The starting design is a helical minibinder of 63 residues, directed at the lactam utilization protein lamB from leotiomyceta.

Target sequence: MADQLVKKIEINVDCGEGFGRWKMGPDEELMPFIDTANIACGFHAGDPAMMVKMVRLCKKYGVKVGAHPGLPDLIGFGRRRMELDPHDVYCAVLYQVGALKAILDAEGVPLIHIKPHGELGMWTMRDPAILRACLDAIKPYGVPVYCADNPLHREICAEYGVPFQKEVYVDINYDAEGGLLPVSKSKMATPEDCANRLTSIALEDSVEDIDGIMRKVGLNGEPFGICLHSDMPTVLDNVKAVRKAVDEANAKRGFTA

Starting binder: NDYLTEEELVDKAQEAVDKQEESGEPLSDEEVSKYMREVRFYFNHFDLSEETMEEVVALIERL

Folding the sequences together gives this model.
């Protein structure tokens, strides 16, 4: 189970979030700098044509593909709380990952992971029944689930035998308790801030909080990935700086490109 | 900071609807996309109340 985790540090970004006439982040411009794309699967974003386009784009650039299923809330971008039974969540996740998997199969591209989006992701961090429903839908695919580190995923993913790839963020600030600060309560990270946070987390298992104090992250040598937010104004400069920092950190940790 | 309050976010969504109604024409793809990127940024990174999110969604549905 632990051998299915990605041990070198990799960069992932949520991609393919356009829908119909709506154009979102700079999907193609990010491709040279990321390892994996989390492709929206048609509920919160990413219509079928966008999904095909994104799989082909990832194939063109050699970017690995993860599924990014969300709640059925297109206009709210899957960020609103919804009242769904665990079985309905299971069906929604199974359907969305299945849709992307069919496109991947048609293009000869493997599915590498599943990362629930938005409120669905946060809901799995606080509700064991919802997490179990998601894992019931994820387990048949034989790939890791990606999420920020939390006690519920540690316990229940182990019970299910689903690998849990932990993620950290470097483009937002940390509070004194080691939690992530909303943008409303912090200053925008510069590309240099992003790179420095990456290096500190990778080499020292620590991060500087909003008050300038170093806080232990608690990965304790476990594998992790980096997620960057494509809606940040400086995302292209952020990803370039983080790409360099990740490559340097991986080399220091004994991994090759 | 320069970020919108929840009330101002709702007002900005209402402004987009008003612009469309006053012109009598749908907003361009570029304009709609600009509003949607901004709305999603707030939905992604702010702790918006459920009431605010519902109000914004209802307004965006009119675009």

The binder's second helix lies across target loops bearing Arg21 to Met24, Phe77, Arg79, Val183 and Asp231. Its third helix rests against target Ile75 and Arg80. All structures and outcomes here are computed predictions, not laboratory measurements. Each mutant is compared with the parent, the best design so far.

## Mutant 1

Binder Ser28 makes a backbone hydrogen bond to target Arg21, Phe41 packs against Met188 and Asp231, Glu50 grazes Arg81, and Glu61 touches Ile75. True or false: S28D, F41N, E50H and E61R together would cost binding.

Result: True, a large loss is predicted. No reliable pose emerges, and no single substitution can be blamed.

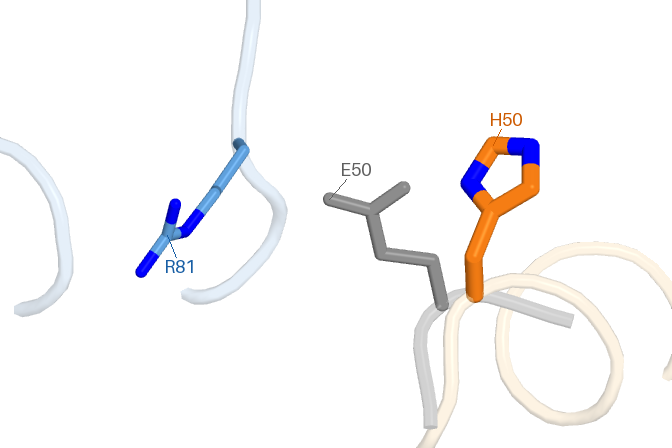
E50H near target Arg81, overlaid on the parent's pose, with the old side chain gray, the new orange and target residues blue. These views use one predicted model apiece and draw its polar contacts as dashes; the description keeps to bonds found in a majority of the models.

## Mutant 2

Binder Val32 packs against target Arg21. Predict the consequence of V32S for target engagement.

Result: Stronger engagement is predicted. Ser32 hydrogen-bonds to target Arg21 and Trp22, while neighbouring contacts rearrange. A small hydroxyl probably suits these polar groups better than valine's methyls. This becomes the parent.

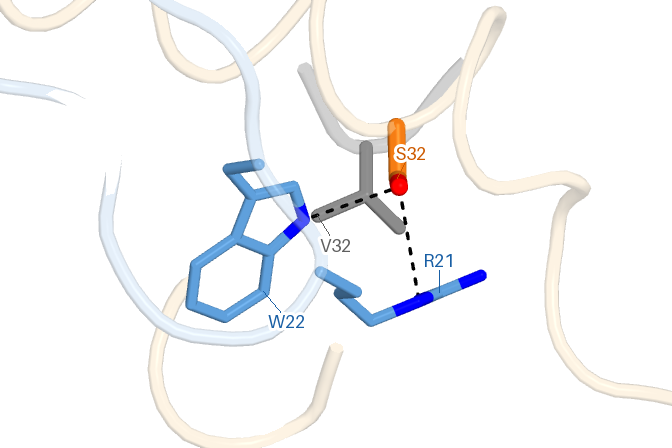
V32S with target Arg21 and Trp22.

## Mutant 3

Binder Pro26 grazes target Arg21, and Glu54 has no steady partner. Do P26K and E54D strengthen, weaken or preserve binding?

Result: They strengthen it, by this estimate. Lys26 stays peripheral, while Asp54 forms a salt bridge with target Arg80. That bridge is the likelier cause, though neither substitution is tested alone. Both carry forward.

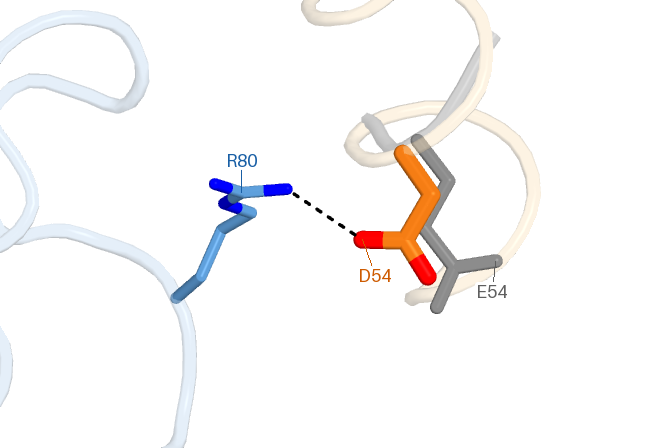
E54D with target Arg80.

## Mutant 4

Binder Ile60 packs against target Ile75 and Phe77. Is I60L a good or bad idea for binding?

Result: Neither, really; predicted binding holds steady. Leucine keeps both partners, with some contacts exchanged elsewhere, so this hydrophobic patch seems to accept either shape. The parent stays.

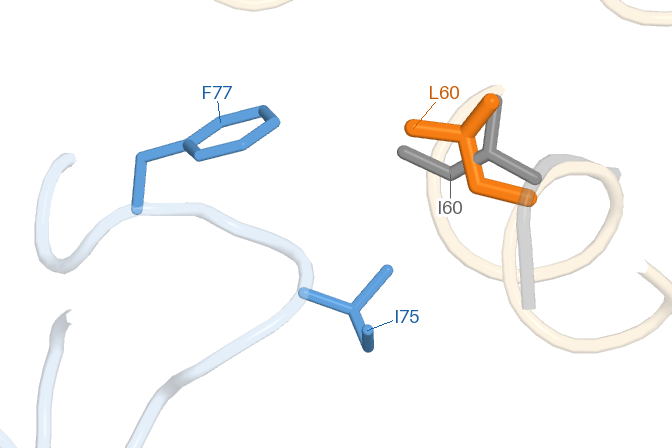
I60L with target Ile75 and Phe77.

## Mutant 5

Binder Arg40 forms a salt bridge with target Glu17 and lies against Met24 and Phe77. Is the R40K mutant a better binder than the parent?

Result: No, they are predicted to be on par. Lysine keeps these partners, presumably because it also carries a positive charge on a long nonpolar stem. The parent is unchanged.

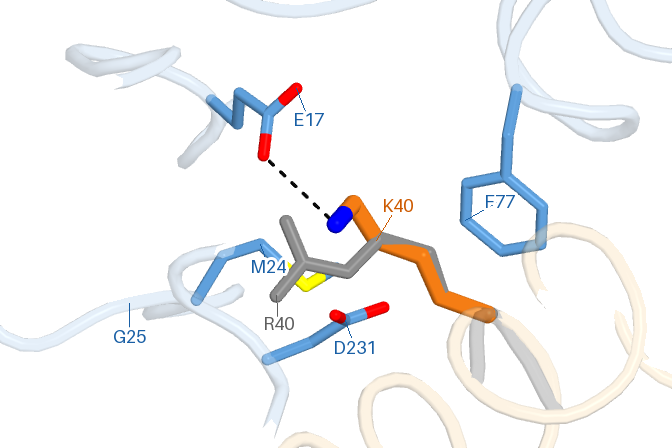
R40K with target Glu17, Met24, Phe77 and Asp231.

## Mutant 6

Binder Ser33 sits against target Trp22 and hydrogen-bonds to the backbone of Lys23. Is S33M likely to reinforce the interaction?

Result: No, it is predicted to undermine it severely. The pose shifts and Met33 only brushes target Arg21 and Lys23. Despite new contacts elsewhere, binder Leu27 and Asp29 lose their bonds to Arg21, and Ser32 its bond to Trp22. Methionine lacks the hydroxyl and is probably too bulky here. It is discarded.

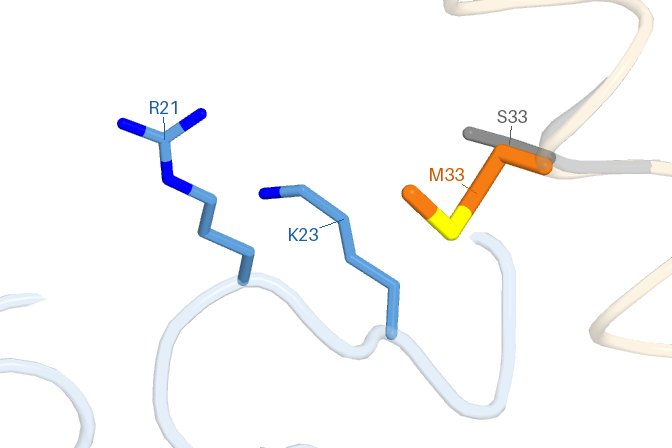
S33M with target Arg21 and Lys23, the parent overlaid on the new pose.

## Mutant 7

Binder Val39 and Ile60 touch target Phe77, Arg40 pairs with Glu17, and Asn44 hydrogen-bonds to Arg79 and Asp231. True or false: combining V39A, R40K, N44E and I60L would cost binding.

Result: False; predicted binding improves. Ala39 and Leu60 keep their predecessors' contacts, and Lys40 now bridges target Glu17 and Asp231. Glu44 gains a salt bridge with target Arg79 and a hydrogen bond to His117, although it sits near the like-charged Glu17. R40K and I60L are each neutral alone, which points to N44E, V39A or the combination. All four enter the parent.

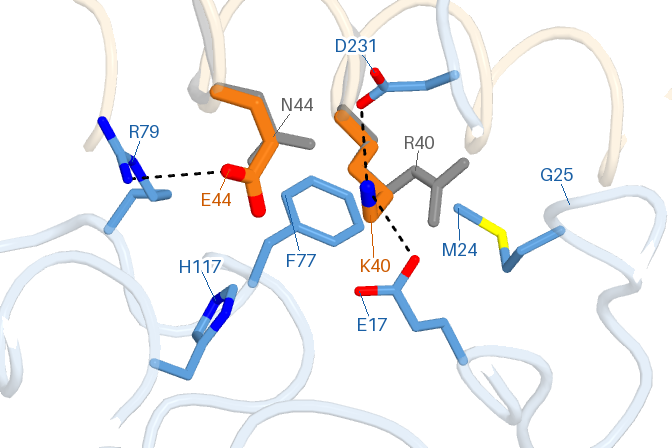
R40K and N44E with target Glu17, Arg79, His117 and Asp231.

## Mutant 8

Binder Glu50 lightly touches target Arg81. What does E50Q do to engagement?

Result: Little change is predicted. Gln50 hydrogen-bonds to the backbone of Arg81, but this edge position appears to contribute little either way. The parent stands.

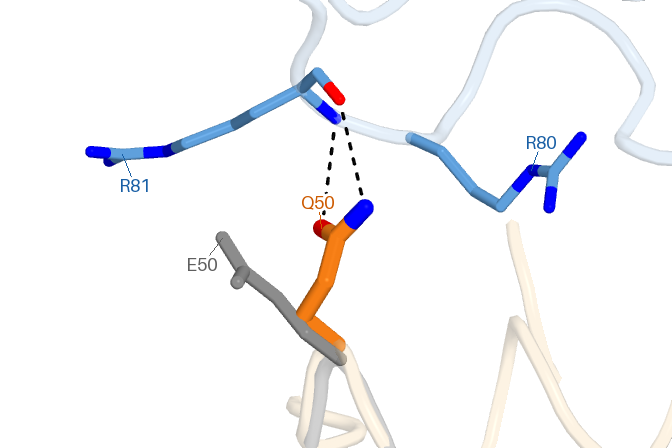
E50Q with target Arg80 and Arg81.

## Mutant 9

Binder Ser33 and Arg37 hydrogen-bond to the backbone of target Lys23, Met36 nestles among Phe19, Trp22 and Phe77, and Lys40 bridges Glu17 and Asp231. Do S33I, M36Y, R37V and K40E strengthen, weaken or preserve binding?

Result: They weaken it greatly, by this estimate, leaving no dependable pose. Glu40 would face acidic target residues, and larger side chains at 33 and 36 may crowd the interface, but these effects cannot be separated. None is kept.

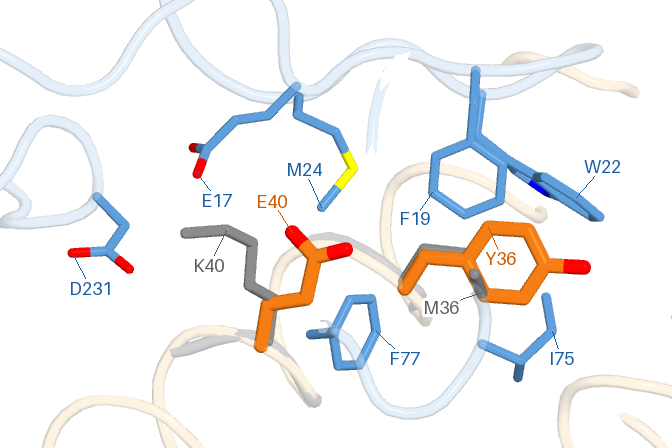
K40E and M36Y overlaid on the parent's pose, near target Glu17, Phe19, Trp22, Phe77 and Asp231.

## Mutant 10

Binder Asp29 forms a salt bridge with target Arg21, and Glu61 rests on Ile75. D29G with E61I: good idea or bad?

Result: Bad idea; predicted binding drops. Gly29 loses the bridge, and Ile61 hardly reaches target Ile75. Either loss could matter, as could glycine's poor support for a helix. The parent remains.

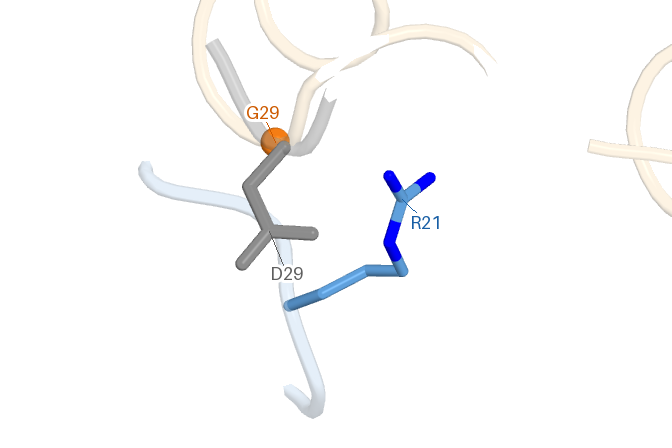
D29G with target Arg21.

## Mutant 11

Binder Asp29 pairs with target Arg21, Lys40 with Glu17 and Asp231, and Glu44 with Arg79, while Asp47 skims Pro182 and Ser184. Does the mutant with D29E, K40Q, E44A and D47E bind better than the parent?

Result: No, it is predicted to be far poorer. The salt bridges at 40 and 44 vanish, and binder Met36, Ala39 and Phe43 lose contact with target Phe77. Glu29 switches its bridge to target Lys23, and Glu47 gains one with Lys185. These outlying pairs apparently cannot replace the central ones. The mutant is dropped.

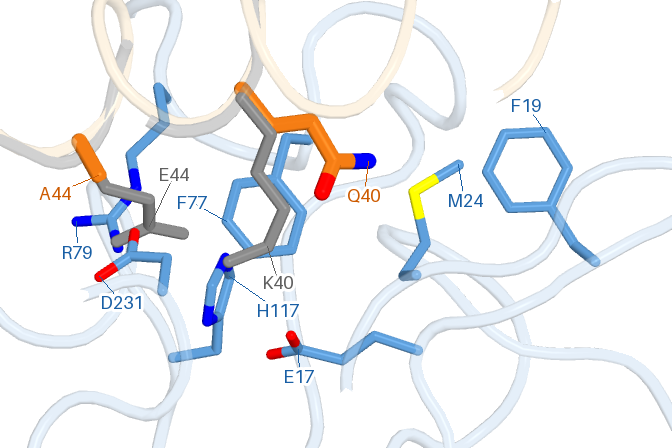
K40Q and E44A with target Glu17, Phe77, Arg79, His117 and Asp231.

## Mutant 12

Binder Ala39 touches target Phe77, Phe41 covers Met188, Asp231 and Met232, Phe46 meets Val183 and Ser184, and Leu63 makes a backbone hydrogen bond to Arg21. Are A39L, F41L, F46S and L63D likely to reinforce the interaction?

Result: No, a severe weakening is predicted, with no credible pose. Removing both aromatic rings may strip away important packing, though the other substitutions could contribute. The parent is retained.

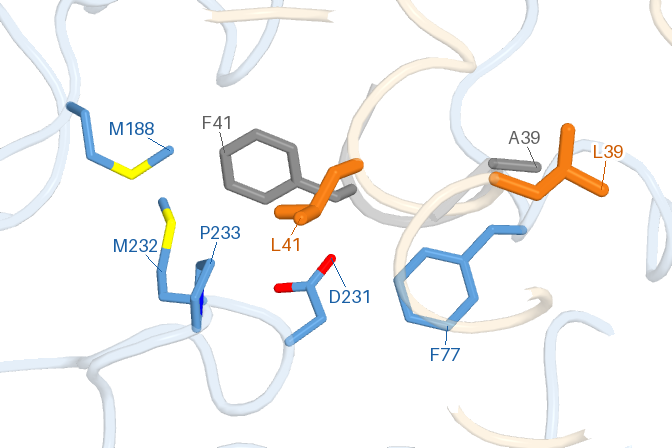
F41L and A39L with target Phe77, Met188 and Met232.

## Mutant 13

Binder Met36 contacts target Phe19, Trp22 and Phe77, while Phe43 lies against Gly76, Phe77 and Arg79. True or false: M36R with F43N would cost binding.

Result: True, the predicted loss is large, and the binder finds no convincing placement. Both substitutions bring polar groups to an aromatic patch, a plausible reason to expect poor packing. Neither is adopted.

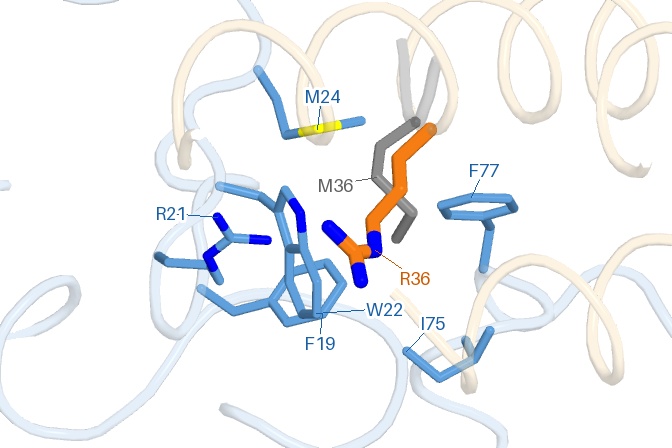
M36R overlaid on the parent's pose, among target Phe19, Trp22 and Phe77.

## Mutant 14

Binder Phe41 packs against target Met188, Asp231 and Met232, and Val57 against Ile75 and Arg80. Predict how F41T with V57I affects engagement.

Result: Much weaker engagement is expected. Thr41 trades its packing for a hydrogen bond to the backbone of target Asp231, and binder Glu44 loses its backbone bond to Arg79. Ile57 keeps its partners and adds target Gly76, making the missing ring the likelier, though unproven, cause. The parent stays.

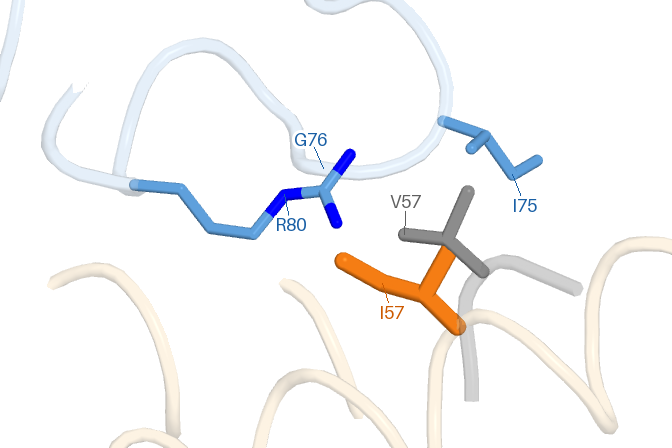
V57I with target Ile75, Gly76 and Arg80.

## Mutant 15

Binder Glu44 pairs with target Arg79 and hydrogen-bonds to His117, close to Glu17. Does E44D strengthen, weaken or preserve binding?

Result: It preserves binding, by this estimate. Asp44 keeps the salt bridge, loses the His117 bond and sits near target Asp231 instead of Glu17. Charge seems to matter more than length. Glu44 is retained.

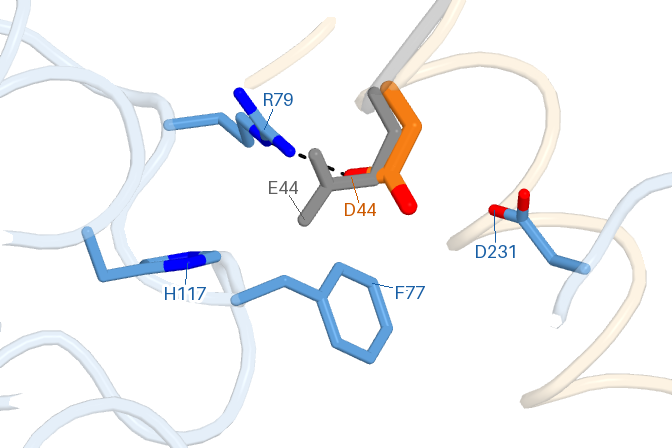
E44D with target Arg79, His117 and Asp231.

## What the predictions favor

The best design is mutant 7, carrying P26K, V32S, V39A, R40K, N44E, E54D and I60L. It is predicted to bind far better than the start, with a confidently modelled interface.

Final binder: NDYLTEEELVDKAQEAVDKQEESGEKLSDEESSKYMREAKFYFEHFDLSEETMDEVVALLERL

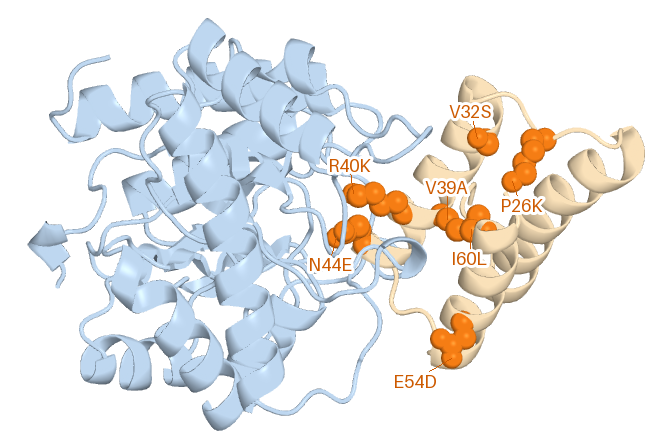
The final complex, target pale blue and binder pale orange, with side chains that differ from the start as orange spheres.

Along the target's Arg21 to Lys23 loop, the predictions favor small polar binder residues: serine at 32 and 33, the positions tested singly, and probably aspartate at 29. Centrally, they favor lysine or arginine at 40, facing target Glu17, and either acid at 44, facing Arg79. Binder Asp54 complements target Arg80.

Hydrophobic packing appears to carry the rest: binder Met36 and Phe43 around target Phe77, Phe41 on Met188 and Met232, Phe46 on Val183, and leucine or isoleucine at 60 on Ile75. Binder His45 also contacts target Val183 and Asp231, but is untested.

The predictions argue against bulk at binder position 33 and, less directly because those substitutions come in groups, against removing the central charges or replacing Met36 and the interface phenylalanines with polar or smaller side chains.